The target is desulfoferrodoxin from Eubacteriales.

Target sequence: MKQTLTFFRCAHCGAILSELRRGARPLCCGEPMCALTPNAAVASLDRHLPYVEIGGDQLTCRVGIEPHEMTEAHFIEWICLETVKGYQWKRMQLGEDAVPQAEFKIADDLPVACYAYCNLHGLWRTSI

Starting antibody Fv, numbered sequentially along each chain: VH: QVQLQQSGAELVKPGASVKLSCKASGYKNNYYLTQWVKQRPGQGLEWIGEIFQKNGLTNYNQKFKGKATLTVDTSSSTAYMQLSSLTSEDSAVYYCANKTKGLDYWGQGTTLTVSS VL: DVVMTQTPLSLPVSLGDQASISCRSSQSLLDDDGTTYLHWYLQKPGQSPKLLIYKVSNRASGVPDRFSGSGSGTDFTLKISRVEAEDLGVYFCSQSLDDPVTFGGGTKLEIK

Predicted complex (target, then binder):
Amino acid sequence: MKQTLTFFRCAHCGAILSELRRGARPLCCGEPMCALTPNAAVASLDRHLPYVEIGGDQLTCRVGIEPHEMTEAHFIEWICLETVKGYQWKRMQLGEDAVPQAEFKIADDLPVACYAYCNLHGLWRTSI
Amino acid sequence: QVQLQQSGAELVKPGASVKLSCKASGYKNNYYLTQWVKQRPGQGLEWIGEIFQKNGLTNYNQKFKGKATLTVDTSSSTAYMQLSSLTSEDSAVYYCANKTKGLDYWGQGTTLTVSS
Amino acid sequence: DVVMTQTPLSLPVSLGDQASISCRSSQSLLDDDGTTYLHWYLQKPGQSPKLLIYKVSNRASGVPDRFSGSGSGTDFTLKISRVEAEDLGVYFCSQSLDDPVTFGGGTKLEIK
């Protein structure tokens, strides 16, 4: 059975976790964490959907066709590439990443999906 | 090059529904958004919403929620817009359009006439 | 919703004249990445709109250099240095910074 990459968020402190091995629902701040549903928020698709470009062994994931805003009030926190053999995760840095994108190198592996997390509009996913 | 082909003119009665189509060609994959725009005679343009061809995810102008329903058929590269509970105010030309830098690619438009 | 106001509503010209169309937005169209999301479209009689200028001043492919766009913040201008017959039609400005995308009411460029 193929394990699907799942993210959990604490409603109290905002901590985000993902499991390396599936288990009981994680607890944080004395409460069960909420599983994030990708693409659930009502928000601009052209600024939130991950777009993927593949060239050779390199994959670029850009958050959206029009670049998403990168301010303290509204930004993309991180981008994650899910692969058959695992995942790669990259933090976006305010003040340095004016355009929310990440480049990934893929060797002996295959891309599955790209995720982005917006601090206001939650988790977004595009399958590859 | 990208081309958008829309379905033909429609003449319908008030209270009915209609489903308009927009077939895309020239894309190498389904990673694109289809936008829908309304134009009444002598009036401006109104954005209805957008739909992602890959997975059917939608984003609507609040004004058109309940009036318009956007769907896709990924196997045929076709986007659809259903307009419900038609009134004379729905009589218009409806465009589909796709975006790269602005709305760069437009269909030819579909004229909808709602008449008793 | 961002309101887009165009002036004039009708612009009669002679061929070879300079034409100037104004567009004003109800809020700044400048995004934090330094991009201003203001676009211009031309709809010739009986045709679909076509992108003319994107992001204030960038001409779309195939658009002659007699078309120029300028402006910032909330105030924008489209200029045609020498009007030709093929330029006649209705011009729309549009903003794509905030959803819903909104358009100006249009300016009809016509022969006097």

Binding was never measured, and all structures and outcomes here come from computational prediction.

The heavy-chain Asn55Asp/light-chain Asp32Ser variant is predicted to gain affinity for the target. In CDR-H2, Asn55 only grazes the target's Asn39 and Arg125, whereas Asp55 hydrogen-bonds to its Ser127. In CDR-L1, Asp32 rests on the target's Thr71, close to the like charge of Glu69. Serine removes that charge and hydrogen-bonds to the target's Met70 backbone. Either change could help, and both enter the working design.

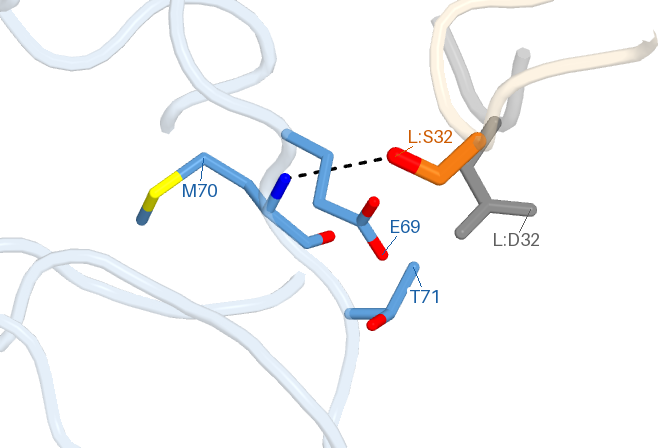
Light-chain Asp32Ser beside target Glu69, Met70 and Thr71, with the old side chain gray, the new one orange and target residues blue. Only one of the repeated predictions is pictured each time, with dashes for its possible hydrogen bonds; a bond that most other predictions lack is treated as absent in the text.

With heavy-chain Asp55Asn/light-chain Asp99Ala, predicted binding is greatly diminished. Asp55 hydrogen-bonds to the target's Ser127, and Asp99, in CDR-L3, lies against its Ser44. The variant cannot be placed on the target with confidence, so there are no new contacts to interpret. Both aspartates stay.

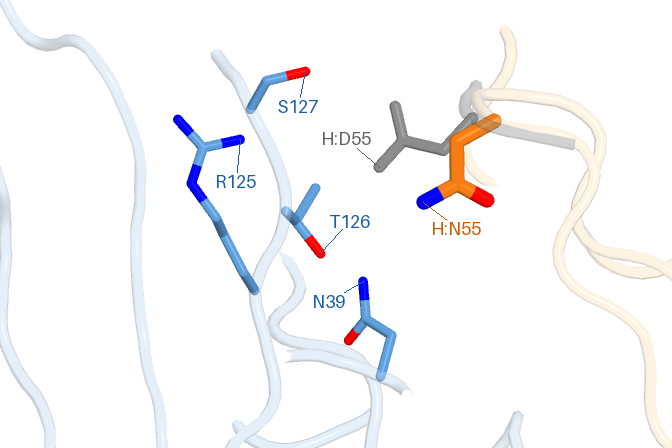
Heavy-chain Asp55Asn with target Asn39, Arg125, Thr126 and Ser127.

The heavy-chain Lys99Ile mutant looks like a large step backward in the prediction. Lys99, in CDR-H3, forms a salt bridge with the target's Asp46, and isoleucine yields no reliable complex. A hydrocarbon side chain cannot pair with a carboxylate, which probably explains the loss. Lysine is retained.

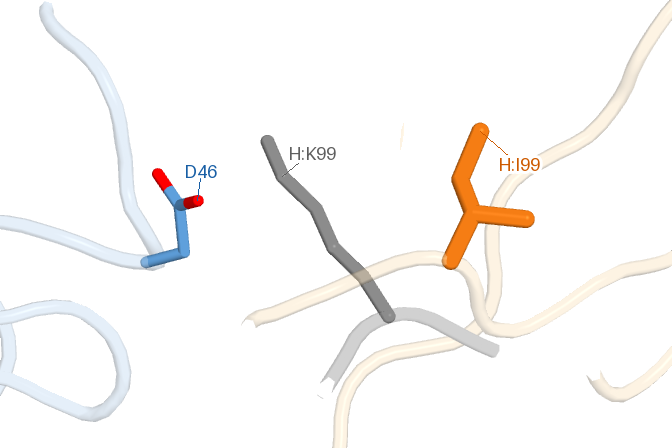
Heavy-chain Lys99Ile with target Asp46.

Carrying heavy-chain Lys54Asn/light-chain Lys55Tyr, the binder is expected to attach less firmly. Position 54 trades packing against the target's Ser127 for a hydrogen bond to its backbone. In CDR-L2, Lys55 has a salt bridge with the target's Glu66, which the uncharged tyrosine merely brushes. The lost charge pair may outweigh the new bond, and neither mutation is kept.

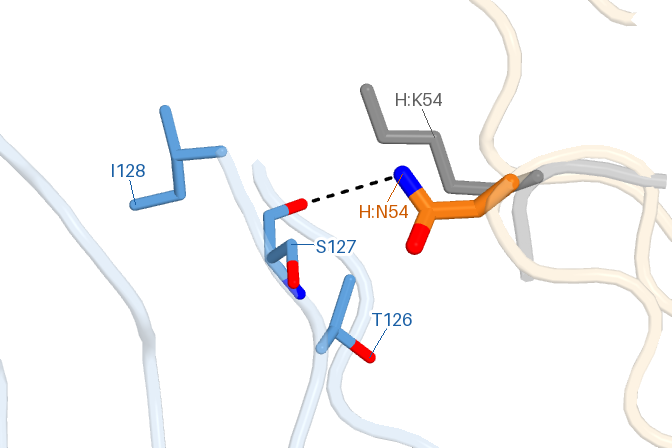
Heavy-chain Lys54Asn with target Thr126, Ser127 and Ile128.

If the binder is edited by light-chain Asp99Gly, it is predicted to bind about as strongly. Aspartate lies against the target's Ser44, while glycine makes no lasting contact. That interaction therefore seems dispensable, which casts suspicion on Asp55Asn in the earlier pairing with Asp99Ala. The working design keeps Asp99.

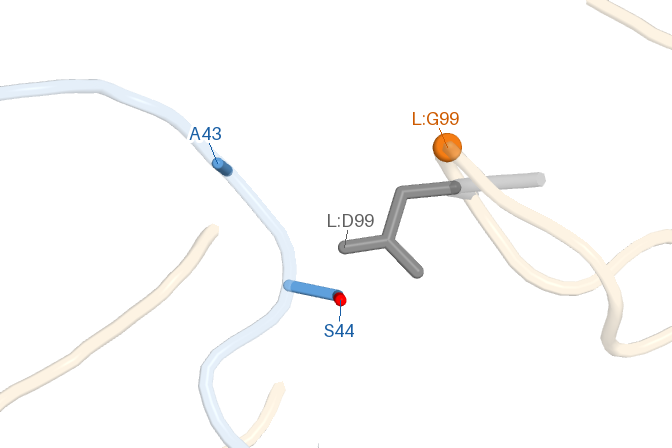
Light-chain Asp99Gly with target Ala43 and Ser44.

The heavy-chain Leu57Val variant is predicted to gain a great deal of affinity. Leucine and valine at this CDR-H2 position both sit against the target's Asn39, Leu45 and Leu49, so the contacts do not explain the gain. The shorter, beta-branched valine may fit this largely hydrophobic patch with less strain. Val57 joins the working design.

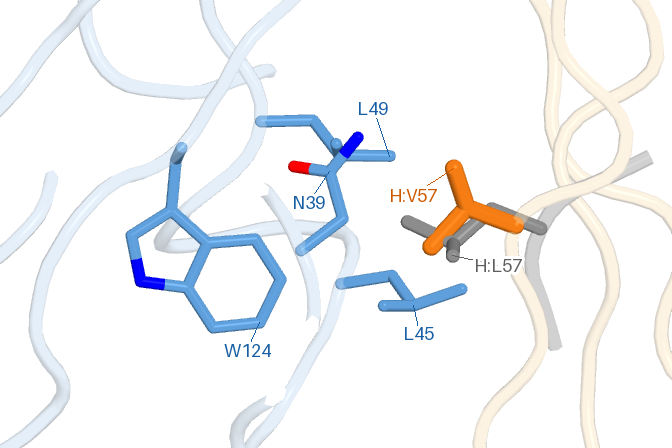
Heavy-chain Leu57Val with target Asn39, Leu45, Leu49 and Trp124.

With light-chain Val56Ala, modelled binding is essentially preserved. Neither side chain at this CDR-L2 position touches the target consistently, so trimming it presumably matters little. Val56 stays.

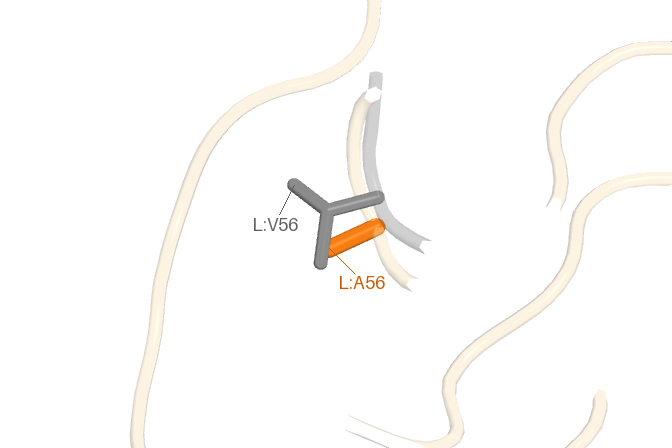
Light-chain Val56Ala, with no target residue near enough to draw.

The light-chain Asp31Ser/Leu97Tyr mutant looks like an improvement in the model. Asp31 forms a salt bridge with the target's Arg47 but also sits near its Glu69. Serine gives up both the attraction and the repulsion, just skimming Glu69. In CDR-L3, Leu97 hardly reaches Arg47, whereas Tyr97 packs against Glu69 and hydrogen-bonds to it. The backbone of light-chain Ser32 now bonds to Glu69 too. Offering this glutamate donors in place of a competing charge seems worth a salt bridge, and both mutations are carried forward.

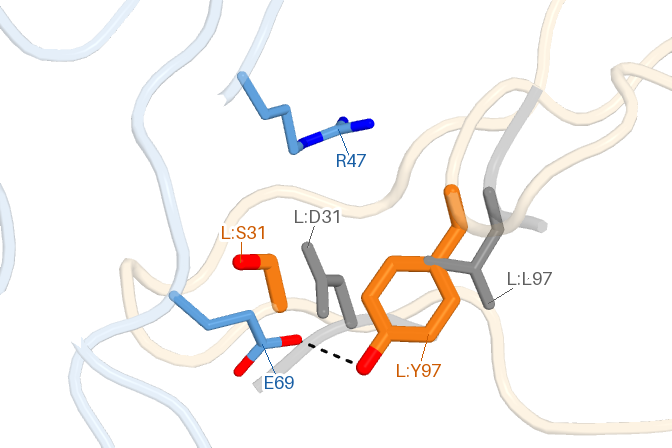
Light-chain Leu97Tyr and Asp31Ser with target Arg47 and Glu69.

Carrying heavy-chain Asp55Gly/light-chain Ser32Asp, the binder is expected to attach far less firmly. Glycine loses Asp55's hydrogen bonds to the side chain and backbone of the target's Ser127. Asp32 rests on the target's Thr71, without serine's bonds to Glu69 and Met70. Light-chain Tyr97 also loses its bond to Glu69, while heavy-chain Tyr31 and light-chain Tyr37 stop packing against the target's Val52 and Arg47, respectively. Two separate anchors appear to loosen at once, and the variant is dropped.

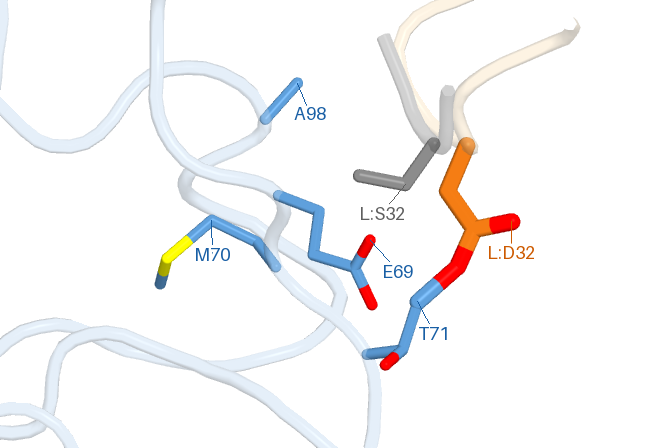
Light-chain Ser32Asp with target Glu69, Met70, Thr71 and Ala98.

If the binder is edited by heavy-chain Asp55Asn/light-chain Ser31Asp, it is predicted to bind much less strongly. Asparagine is nearly the shape of aspartate, but its neutral amide is a weaker acceptor, and the bonds to the target's Ser127 disappear. Asp31 recovers the salt bridge with the target's Arg47 along with the repulsion from Glu69, and light-chain Ser32 loses its bond to that glutamate. The bridge apparently cannot compensate, so the working design stands.

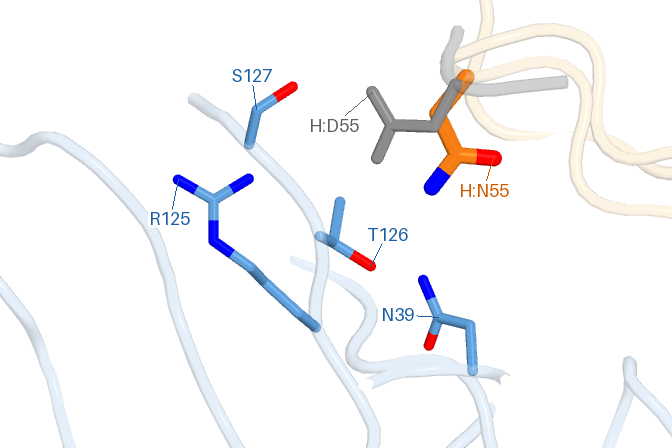
Heavy-chain Asp55Asn with target Asn39, Arg125, Thr126 and Ser127.

The light-chain Ser31Tyr/Tyr97Gly variant is predicted to lose affinity. Tyr31 packs against the target's Arg47, but Gly97 has no side chain to hold Glu69, and light-chain Ser32 loses its bonds to Glu69 and Met70. New hydrogen bonds link heavy-chain Asn29 to the target's Tyr51 and light-chain Tyr37 to Arg47, yet they seem not to replace the grip on the Glu69 loop. Neither mutation is adopted.

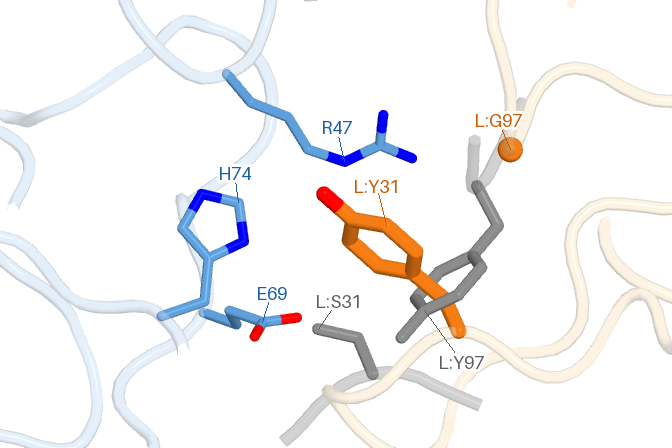
Light-chain Tyr97Gly and Ser31Tyr with target Arg47, Glu69 and His74.

With heavy-chain Tyr31Trp/Asn59Phe, computed binding is diminished. Tyr31, in CDR-H1, lies on the target's Tyr51 and Val52 and hydrogen-bonds to its Ser127 backbone. Tryptophan extends the packing to Thr126 and Ser127 but lacks that bond. In CDR-H2, Phe59 likewise spreads over the target's Val42 through Leu45, giving up Asn59's bond to the Ala43 backbone. Although light-chain Asp99 gains a bond to the target's Ser44, broader packing seems a poor trade for these polar contacts. Tyr31 and Asn59 remain.

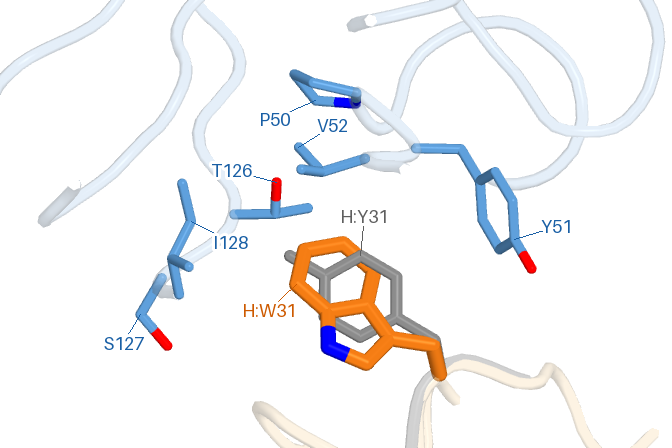
Heavy-chain Tyr31Trp with target Pro50, Tyr51, Val52, Thr126, Ser127 and Ile128.

The heavy-chain Phe52Ile/light-chain Asp33Gly mutant looks like a step backward in the prediction. Phe52, in CDR-H2, spans the target's Leu49 and Thr126, while isoleucine reaches only Leu49. Heavy-chain Tyr31 shifts as well, leaving the target's Val52 and Ser127 for Leu49 and Ile65. Glycine removes only Asp33's faint contact with the target's Pro67 and Ala98, so the missing ring is the likelier cause. The variant is set aside.

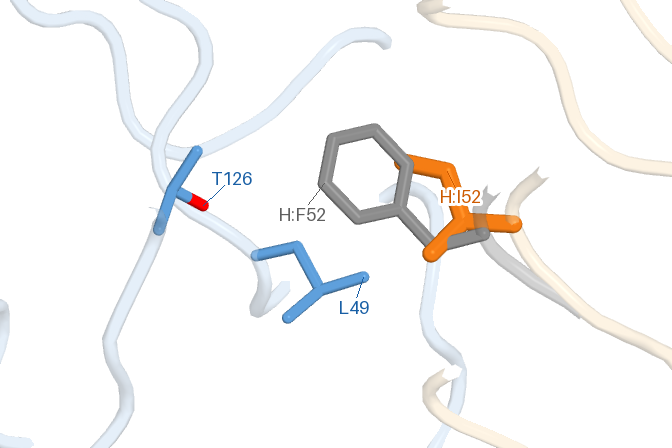
Heavy-chain Phe52Ile with target Leu49 and Thr126.

Carrying heavy-chain Asn59Asp/light-chain Lys55Arg, the binder is expected to attach less firmly. Asp59 still touches the target's Leu45 but loses the bond to its Ala43 backbone, perhaps because a carboxylate cannot donate one. Arginine keeps lysine's charge yet fails to reproduce the salt bridge with the target's Glu66, suggesting that geometry matters too. Both original residues stay.

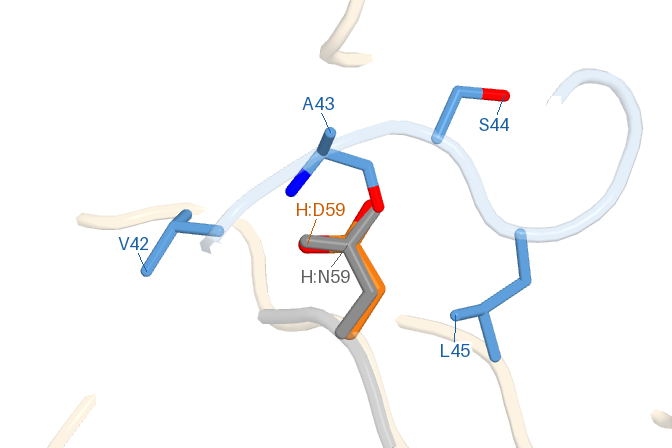
Heavy-chain Asn59Asp with target Val42, Ala43, Ser44 and Leu45.

If the binder is edited by heavy-chain Thr100Ser/light-chain Ser32Ala, it is predicted to bind less strongly. Threonine and serine at this CDR-H3 position both just graze the target's Glu66. Ala32, however, loses the bonds to the target's Glu69 and Met70, and light-chain Tyr97 lets go of Glu69. The serine hydroxyl may hold this whole network in place. The working design is unchanged.

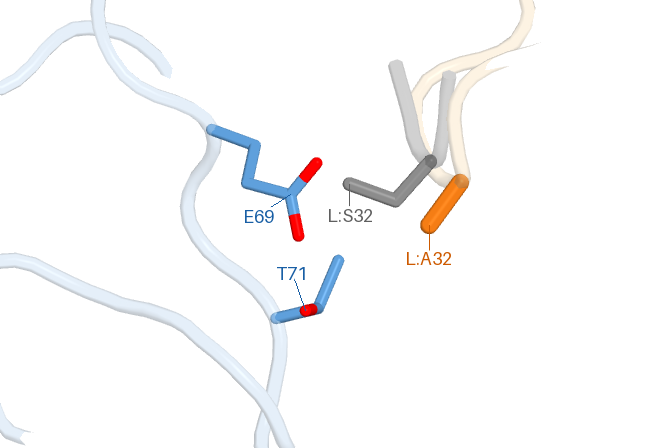
Light-chain Ser32Ala with target Glu69 and Thr71, the old binder superimposed on the new pose.

The heavy-chain Tyr31Asp/Leu33Tyr variant is predicted to lose much of its affinity. Asp31 keeps none of tyrosine's contacts with the target's Tyr51, Val52 and Ser127. Nearby, Tyr33 retains leucine's packing against the target's Leu45, Asp46 and Ile65 and adds Leu49, while heavy-chain Lys54 gains a bond to the Ser127 backbone. Losing the ring at position 31 is the more visible problem, though crowding at 33 may contribute. Neither mutation is kept.

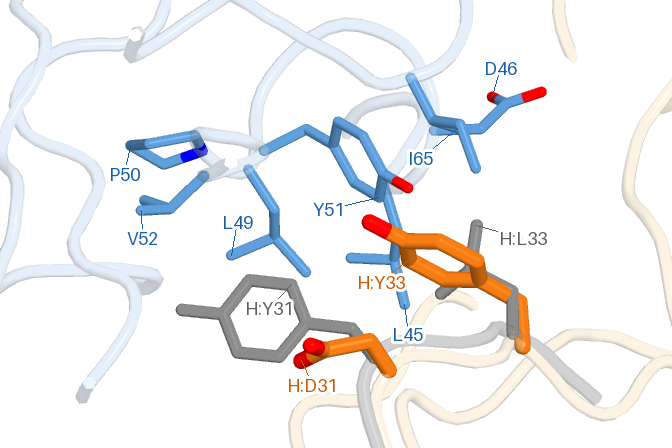
Heavy-chain Leu33Tyr and Tyr31Asp with target Leu45, Asp46, Leu49, Pro50, Tyr51, Val52 and Ile65.

With heavy-chain Asp55Asn/light-chain Tyr97Leu, predicted binding is sharply diminished. Asn55 again fails to hold the target's Ser127. Leu97 bonds through its backbone to the target's Arg47 but abandons Glu69, as does light-chain Ser32. Both polar anchors seem weakened, and the variant is discarded.

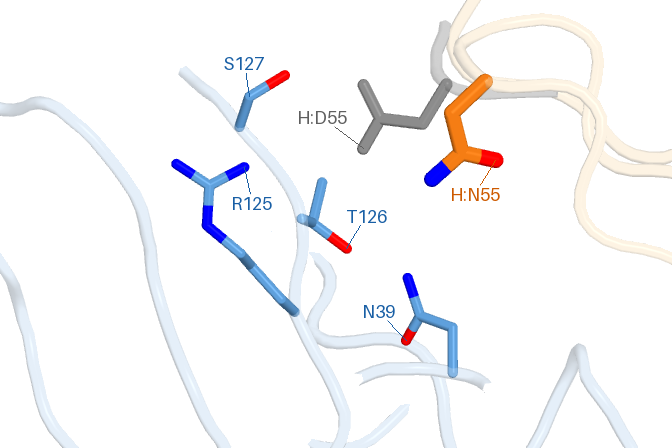
Heavy-chain Asp55Asn with target Asn39, Arg125, Thr126 and Ser127.

The best design overall carries heavy-chain Asn55Asp/Leu57Val and light-chain Asp31Ser/Asp32Ser/Leu97Tyr. It is predicted to bind far better than the starting antibody, with a confidently modelled interface.

Final sequence: VH: QVQLQQSGAELVKPGASVKLSCKASGYKNNYYLTQWVKQRPGQGLEWIGEIFQKDGVTNYNQKFKGKATLTVDTSSSTAYMQLSSLTSEDSAVYYCANKTKGLDYWGQGTTLTVSS VL: DVVMTQTPLSLPVSLGDQASISCRSSQSLLSSDGTTYLHWYLQKPGQSPKLLIYKVSNRASGVPDRFSGSGSGTDFTLKISRVEAEDLGVYFCSQSYDDPVTFGGGTKLEIK

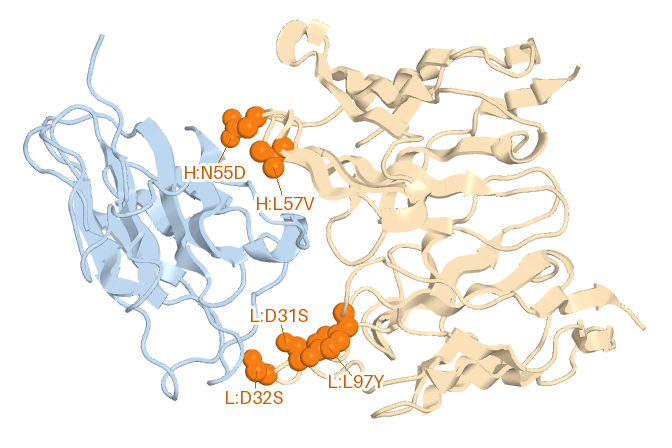
The whole final complex, with the target pale blue, the binder pale orange and side chains that differ from the start as orange spheres.

The predictions favor a heavy chain that covers the target's patch around Leu45 and Leu49 with Leu33, Phe52 and a compact Val57, and lays Tyr31 across its Tyr51 and Val52. Hydrogen bonds secure the edges, from heavy-chain Tyr31 and Asp55 to the target's Ser127 and from Asn59 to its Ala43. Every variant that removes Asp55 fares far worse, though each carries a second mutation.

The target's acidic residues call for complementary partners: heavy-chain Lys99 for Asp46, light-chain Lys55 for Glu66, and neutral donors, light-chain Ser32 and Tyr97, for the Glu69 loop. Light-chain Val56 and Asp99 tolerate the smaller residues tried. The predictions argue against placing aspartates near Glu69, even to win a salt bridge with Arg47, against replacing those lysines, and against trading well-placed hydrogen bonds for extra bulk.